Designing a minibinder against a DUF1643 domain protein

The site on this DUF1643 domain-containing protein from Bacteroidota mixes nonpolar side chains with charged ones, many of them acidic. A binder must cover the greasy patches without stripping water from charges that it cannot pair.

The target sequence is: MTGQLSIFEDTSIVEAGAEISECGQYRYKLWRIWDKRKPLILWIMHNPSKADSVSDDPTINRVTDFSKRWGFGGFYVGNLFPYRETNPDILKGINIEELIPHENCLAINEMIALCDFHLLAHGNPVVNPGRWQHVAKWHYLKLTKSGNPGHPLYLKANLKPIPF

The starting minibinder, 84 residues long, is: QIPDLFDPFDKKDFKRYRKLVLEYFEKRGIDVDDLFRSGDRDLRDLLRSFLRAFVSDGGFSGDPELWALVIKFLRQVVRYFRRN

Co-folded model of the target and the binder:
């Protein structure tokens, strides 16, 4: 019991959670909030990993560091593909309707409304996710060679968001 | 640091967006006021209920201007709950 909550007990986290489908295959939302008086940022990533351990996720740790450095009070994470899979190449063999259930569209729009700042950071999609039609003032940290918003892992810590 | 990017609640925008959204839902027989009658509901549950009602009425049917209006309205709702 105590060990399962250690990451929340060691910080000023006042709210944390995830929205996972009943079957466990999809994660639509993940959030961490440490100061409700400050703005919230939405990060759109590629897809969640299959791992469900209580240990730190390097990507989530990186997102936390950036969000705090920029002055946000918390974040939400959404995904192009809510399909939980550690190796994204596996998604290539899966039907697009199975990769992106309708619920993901609802989840992304909920998070757009909840957040004050909106950032794409999904890297190069392994399959065509379809047209990105979610309305917000989107930002990125760095573009890949193909022109996609780069993933935050291993990017310089001093980067700041750039509007599209 | 990006502290000055936060847009505050705007009562004029809220009233304008609310009027347009209500006009849309009135034509379809959906009572939007019931969704916002009190502040004792969890904000996430409120947003989910509203968006599900809008989506099941066909609100995602390829009208990006209407969708943008709905999102602008919901963001004002969020700002109101977060600042009050």
């Amino acid at each position: 019991m105590t060990g399962q909550l250690s990451i929340f007990e060691d910080t000023s986290i006042v709210e944390a959670g995830a929205e996972i489908s009943e079957c466990g295959q999809y994660r639509y939302k993940l959030w961490r909030i440490w100061d409700k008086r400050k703005p919230l940022i939405l990060w759109i990533m590629h897809n969640p990993s299959k791992a469900d351990s209580v240990s730190d996720d390097p990507t989530i740790n990186r997102v936390t560091d950036f969000s705090k450095r920029w002055g946000f009070g918390g974040f939400y994470v959404g995904n192009l593909f809510p399909y939980r899979e550690t190796n994204p190449d596996i998604l290539k063999g899966i039907n697009i309707e199975e990769l992106i259930p309708h619920e993901n569209c609802l989840a992304i729009n909920e998070m757009i409304a909840l957040c004050d700042f909106h950032l794409l950071a999904h890297g190069n999609p392994v399959v065509n996710p379809g047209r990105w039609q979610h309305v917000a003032k989107w930002h990125y940290l760095k573009l890949t060679k193909s022109g996609n918003p780069g993933h935050p892992l291993y990017l310089k810590a001093n980067l700041k968001p750039i509007p599209f | 640091q990006i502290p000055d990017l936060f847009d505050p609640f705007d009562k004029k925008d809220f009233k304008r967006y609310r009027k347009l959204v209500l006009e849309y839902f009135e034509k379809r027989g959906i009572d939007v006021d019931d969704l916002f009658r009190s502040g004792d509901r969890d904000l996430r549950d409120l947003l989910r209920s509203f968006l599900r009602a809008f989506v099941s009425d066909g609100g995602f049917s390829g009208d990006p201007e209407l969708w943008a209006l709905v999102i602008k309205f919901l963001r004002q709702v969020v700002r109101y709950f977060r600042r009050n």

No experiment stands behind the structures or outcomes described here; all are predictions from a model. The binder's third and fourth helices lie against the target helix that carries Leu106, Glu110 and Leu114, while its N-terminal loop reaches target Trp70. Each variant is built from and compared with the parent, the best design so far. Swaps are always in the binder.

The first variant has alanine in place of Pro3, leucine in place of Phe6 and isoleucine in place of Leu47. Pro3 has no lasting contact, Phe6 rests on target Pro39 and Asp116, and Leu47 meets target Leu114. Computed binding goes up, and this becomes the parent. Ala3 nestles against target Pro39, Gly71 and Phe72 and forms a backbone hydrogen bond with target Trp70. Leu6 adds target Phe117, and Ile47 shifts to target Glu110. Alanine has the backbone NH that proline lacks, which may help, although no swap is tested alone.

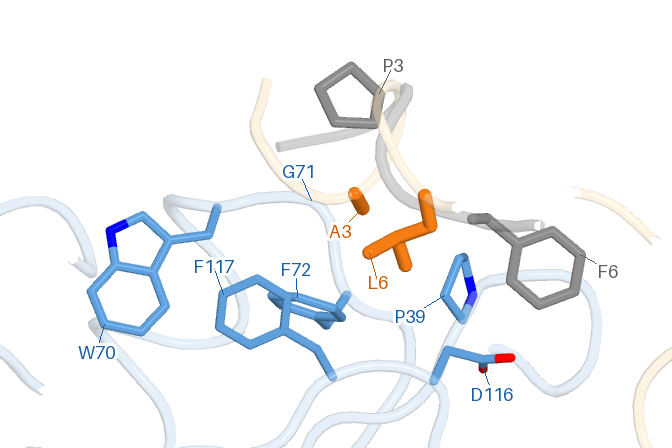
Leucine in place of Phe6 and alanine in place of Pro3 near target Pro39, Trp70 and Phe117, with old side chains gray, new ones orange and target residues blue. The close-ups each come from a single predicted structure, whose polar contacts are dashed; the description keeps to bonds found in a majority of the models.

Next comes glutamine in place of Arg75, a fourth-helix residue lying against target Ile112, Ala113 and His118. Computed binding is essentially unchanged, so the parent stays. Gln75 keeps the Ala113 contact and hydrogen bonds to the Ile112 backbone, perhaps offsetting the lost packing.

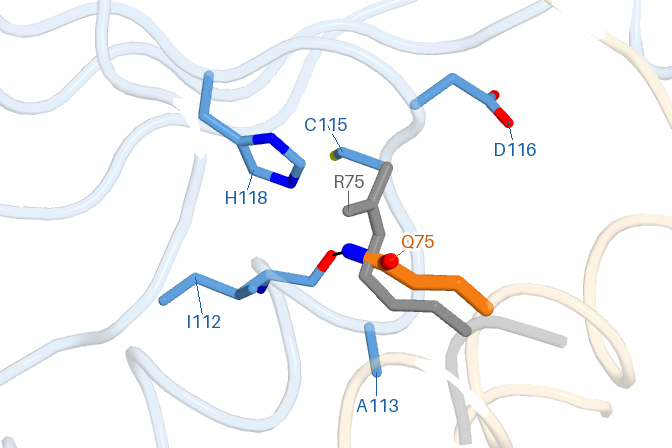
Glutamine in place of Arg75, near target Ile112, Ala113 and His118.

The same glutamine swap is then joined by serine in place of Gln1, which touches target Trp70, and isoleucine in place of Val70, which has no regular target partner. This variant is more likely to bind, by the model, and all three swaps carry forward. Gln75 repeats its hydrogen bond, Ser1 grazes target Trp70 and Gly71, and Ile70 stays off the interface. Since glutamine alone is neutral, the gain presumably needs at least one of the other swaps, but their contacts do not explain it.

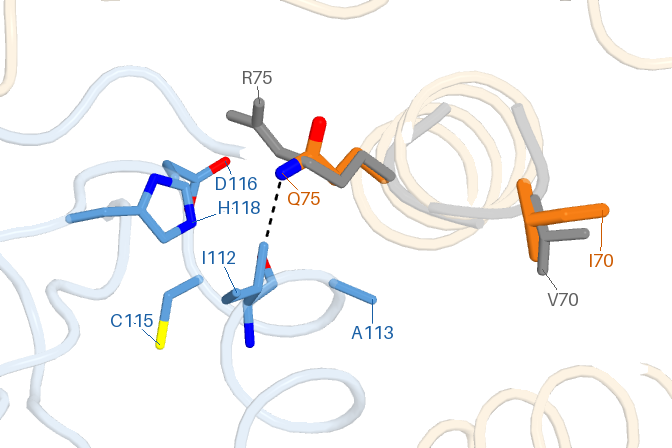
Glutamine in place of Arg75 and isoleucine in place of Val70, with target Ile112 and Ala113.

Another variant has leucine in place of Ile2, glutamate in place of Ser56 and histidine in place of Trp67. Ile2 sits among target Trp70, Phe117, Lys160 and Pro161, Ser56 has no stable contact, and Trp67 leans on target Asn109. Computed binding goes down. Leu2 keeps a backbone hydrogen bond to target Trp70 and trades Lys160 for Phe72, Glu56 finds no partner, and His67 adds a hydrogen bond to target Asn109. These contacts offer no clear cause.

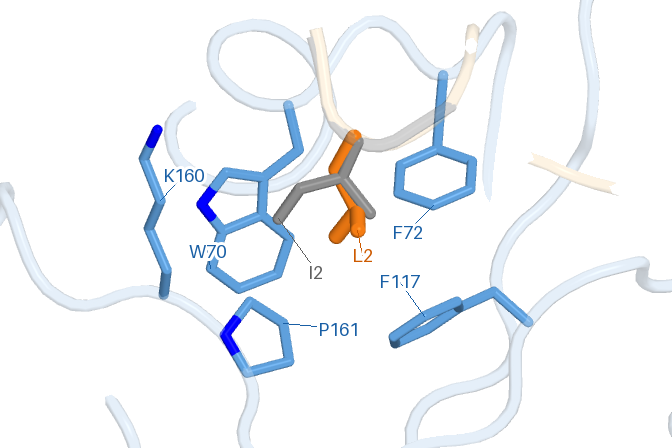
Leucine in place of Ile2, among target Trp70, Phe72, Phe117 and Pro161.

Now take threonine in place of both Ser1 and Ile47, with phenylalanine in place of Arg48. Ser1 only brushes the target, Ile47 covers target Glu110, Ala113 and Leu114, and Arg48 forms salt bridges with target Glu19 and Glu110. The variant is far less likely to bind, by the model, and cannot be reliably placed. Lost charge pairing and a smaller nonpolar surface are both plausible causes.

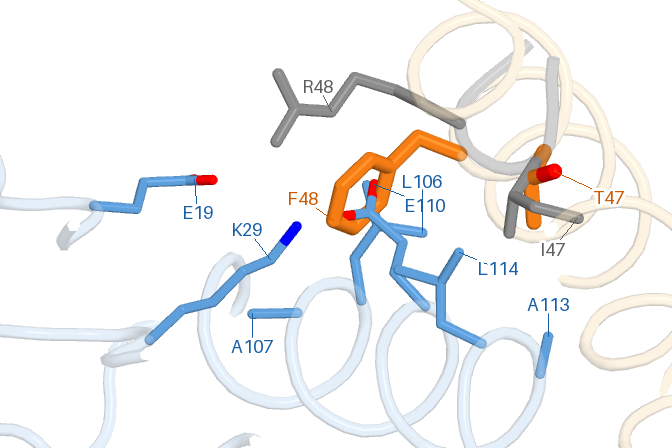
Phenylalanine in place of Arg48 and threonine in place of Ile47, overlaid on the parent's pose near target Glu19, Glu110 and Leu114.

The next swaps are histidine in place of Leu6, glutamate in place of Arg44 and lysine in place of Arg82. Leu6 touches target Pro39, Phe72, Asp116 and Phe117, and Arg44 pairs with target Glu15. Arg82 pairs with target Asp116 and reaches target Leu40 and the Leu114 backbone. Computed binding goes down sharply, leaving no dependable pose. Repulsion between Glu44 and target Glu15 is one suspect.

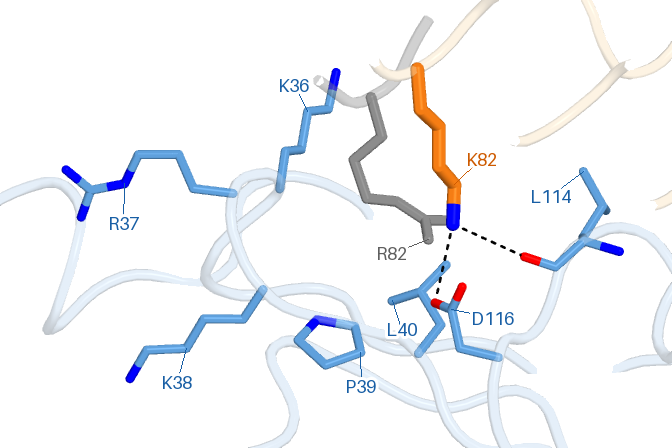
Lysine in place of Arg82, near target Leu40, Leu114 and Asp116.

A related variant has arginine in place of Leu6, glutamate in place of Arg48 and tyrosine in place of Arg82. The old residues supply the packing around target Phe117 and the salt bridges to target Glu19, Glu110 and Asp116. It is much less likely to bind, by the model, and its position is uncertain. It probably suffers from putting charge on a largely nonpolar patch and an acid among acids.

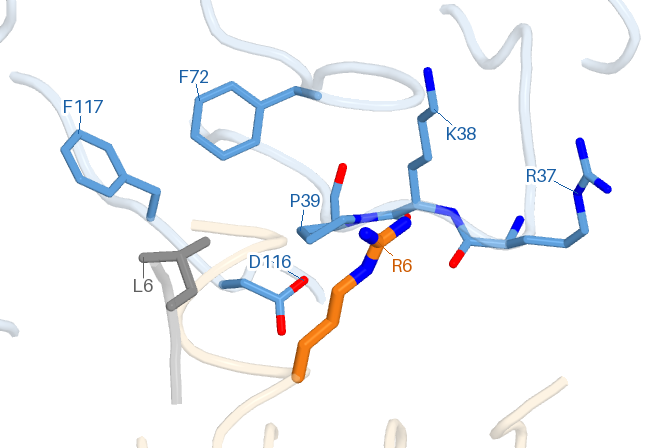
Arginine in place of Leu6, overlaid on the parent's pose near target Pro39, Phe72 and Phe117.

The fourth helix then receives threonine in place of Trp67, histidine in place of Leu74 and asparagine in place of Phe81. Trp67 meets target Asn109, Leu74 skims target Ala113, and Phe81 has no persistent target contact. Computed binding goes down steeply, and no trustworthy complex emerges. Removing three large hydrophobic side chains may undermine the binder's own fold.

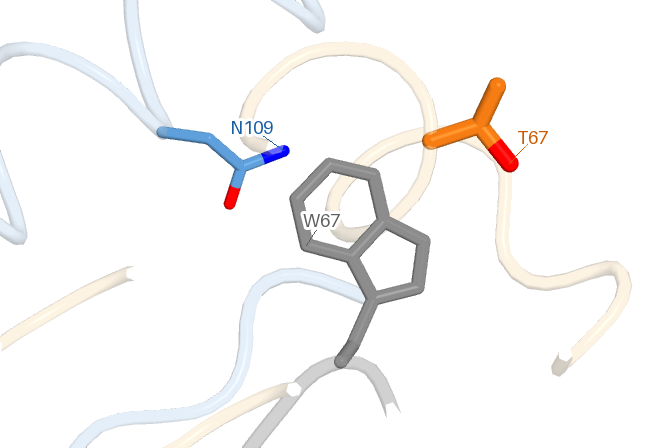
Threonine in place of Trp67, overlaid on the parent's pose beside target Asn109.

Leucine in place of Ile2 returns, with alanine in place of Val77 and arginine in place of Asn84. Of the old residues, only Ile2 consistently touches the target, around Trp70. The result is less likely to bind, by the model. Leu2 retains target Trp70 and Pro161 but loses Phe117, Lys160 and the backbone hydrogen bond, while the other two remain off the interface. A looser N-terminal loop may contribute.

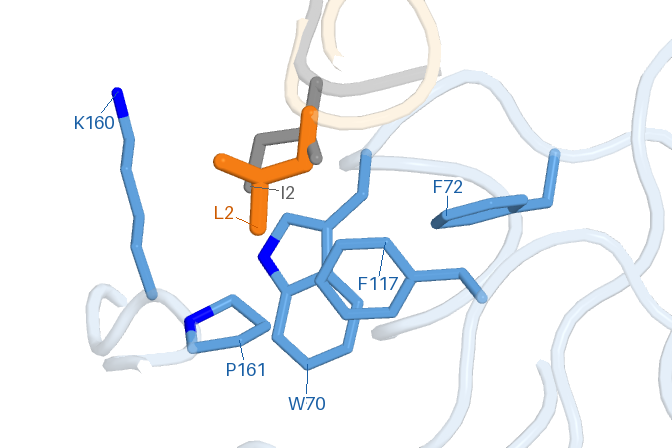
Leucine in place of Ile2, with target Trp70, Phe117, Lys160 and Pro161.

Consider isoleucine in place of Val78, which rests on target Leu114. Computed binding goes down a long way. Ile78 still meets that leucine, but binder Arg82 loses its hydrogen bond to the Leu114 backbone and binder Leu51 leaves target Leu106. Despite new packing around target Ala113, the extra carbon may nudge the helices out of their preferred seating.

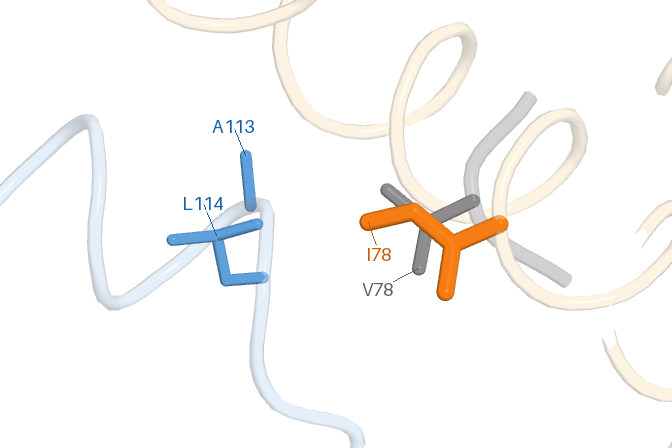
Isoleucine in place of Val78, beside target Ala113 and Leu114.

Another single swap puts tyrosine in place of Leu51, which fits against target Leu106, Asn109 and Glu110. By the model, this variant is far less likely to bind, and it has no reliable pose. The long, rigid ring is probably too bulky for the space.

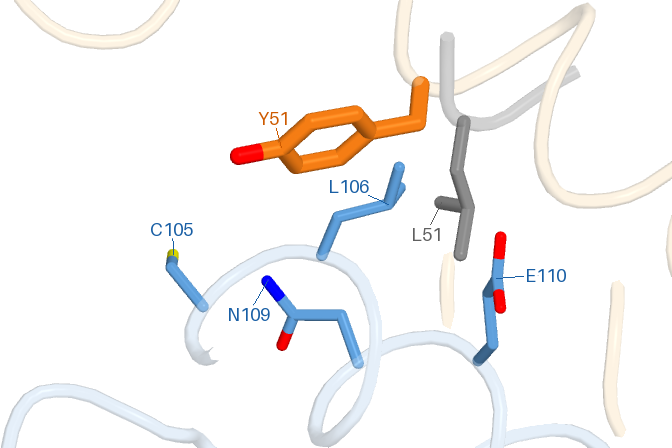
Tyrosine in place of Leu51, near target Leu106, Asn109 and Glu110.

Then come glutamine in place of Ile47, isoleucine in place of Phe60 and glutamate in place of Gln75. Ile47 covers target Glu110, Ala113 and Leu114, Phe60 touches target Cys105, and Gln75 bonds to the target's Ile112 backbone. Computed binding goes down heavily, with no credible placement. Possible reasons are that position 47 turns polar and that charged glutamate cannot donate a hydrogen bond to a backbone carbonyl.

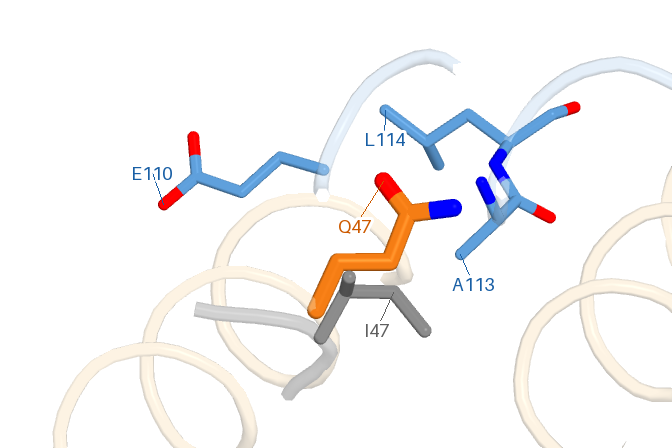
Glutamine in place of Ile47, overlaid on the parent's pose near target Glu110, Ala113 and Leu114.

A further variant has valine in place of Ala3, asparagine in place of Ile47 and methionine in place of Ile71. Ala3 lies by target Gly71, Ile47 spans the target helix, and Ile71 touches target Asn109. It is much less likely to bind, by the model. Val3 preserves alanine's contacts and Met71 adds target Ile112 and Ala113, but Asn47 holds only target Leu114. Polarity at 47 is again a candidate cause, though never isolated.

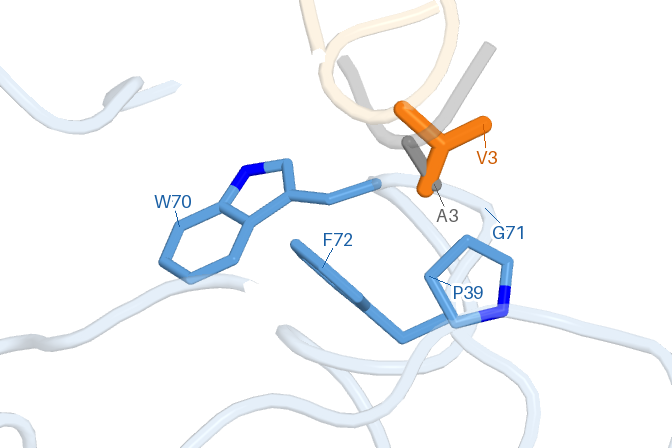
Valine in place of Ala3, near target Pro39, Trp70, Gly71 and Phe72.

In the first helix, tyrosine goes in place of Phe25, which has no sustained contact with the target. Computed binding goes up, making this the new parent. Tyr25 also stays off the interface. Elsewhere, binder Ile2 exchanges target Lys160 for Phe72, and binder Ile71 gains target Ala113. The effect is presumably indirect, perhaps through the packing of the binder's helices.

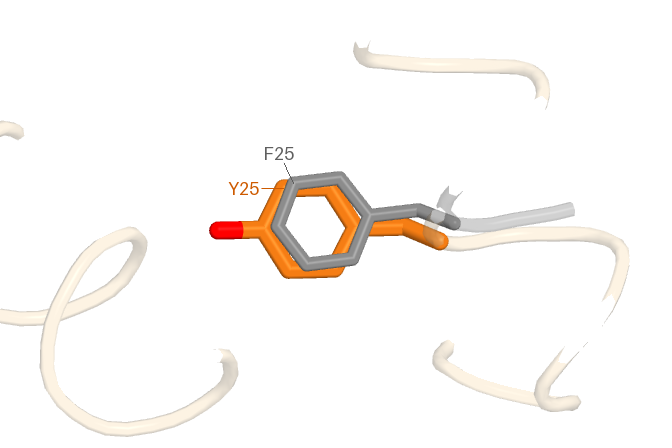
Tyrosine in place of Phe25, with no target residue near enough to draw.

This parent receives leucine in place of Ile2, alanine in place of Lys15 and histidine in place of Trp67. Ile2 contacts target Trp70, Phe72, Phe117 and Pro161, Trp67 meets target Asn109, and Lys15 has no regular target partner. Computed binding goes down greatly. None of the new residues keeps hold of the target, suggesting that two separate footholds have slipped.

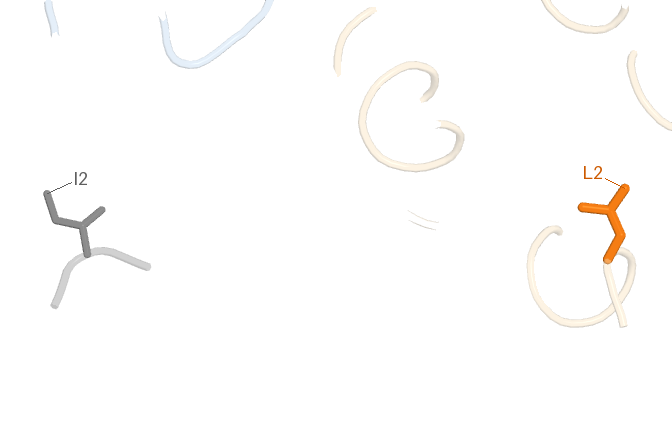
Leucine in place of Ile2, with the parent overlaid on the new pose and no target residue near enough to draw.

Asparagine in place of Ile71 alters a side chain lying on target Asn109 and Ala113. The variant is far less likely to bind, by the model, and cannot be placed with confidence. An amide here probably sheds water without recovering enough hydrogen bonds, and gives up nonpolar packing too.

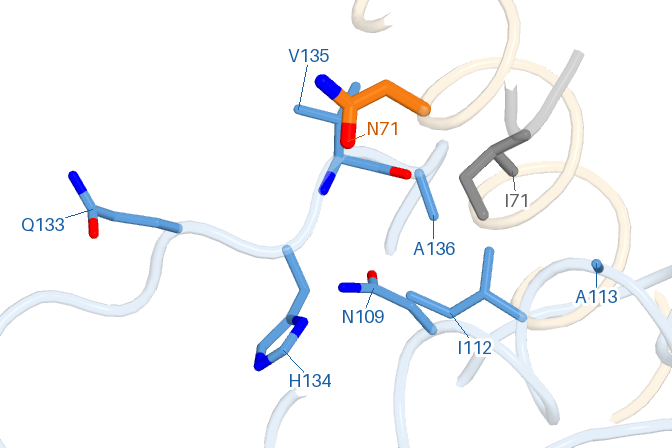
Asparagine in place of Ile71, overlaid on the parent's pose near target Asn109, Ile112 and Ala113.

The best design overall is the Tyr25 variant, which also carries Ser1, Ala3, Leu6, Ile47, Ile70 and Gln75. Its computed binding is far above that of the start, and its interface is predicted with confidence.

Its sequence is: SIADLLDPFDKKDFKRYRKLVLEYYEKRGIDVDDLFRSGDRDLRDLIRSFLRAFVSDGGFSGDPELWALIIKFLQQVVRYFRRN

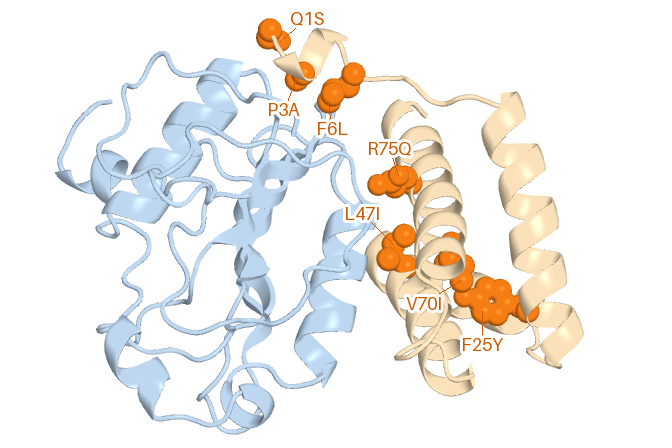
The whole final complex, with the target pale blue, the binder pale orange and side chains that differ from the start as orange spheres.

The predictions favor a binder that engages two regions. In its N-terminal loop, Ile2 and a small Ala3 hydrogen bond to the backbone of target Trp70 and, with Leu6, cover target Pro39, Phe72 and Phe117. Along the target helix, they favor closely fitting aliphatic side chains at binder positions 47, 51, 71 and 78, with Trp67 against target Asn109. Binder Arg44, Arg48 and Arg82 answer the target's acids: Glu15, the Glu19 and Glu110 pair, and Asp116, respectively. Position 75 accepts glutamine or arginine, and tyrosine is preferred to phenylalanine at 25, away from the interface.

The clearest predicted penalties, each from a single swap, are extra bulk at 51 or 78 and a polar amide at 71. Combined swaps argue, less directly, against polar residues at 6 or 47, acids at 44 or 48, leucine at 2 and the loss of tryptophan at 67.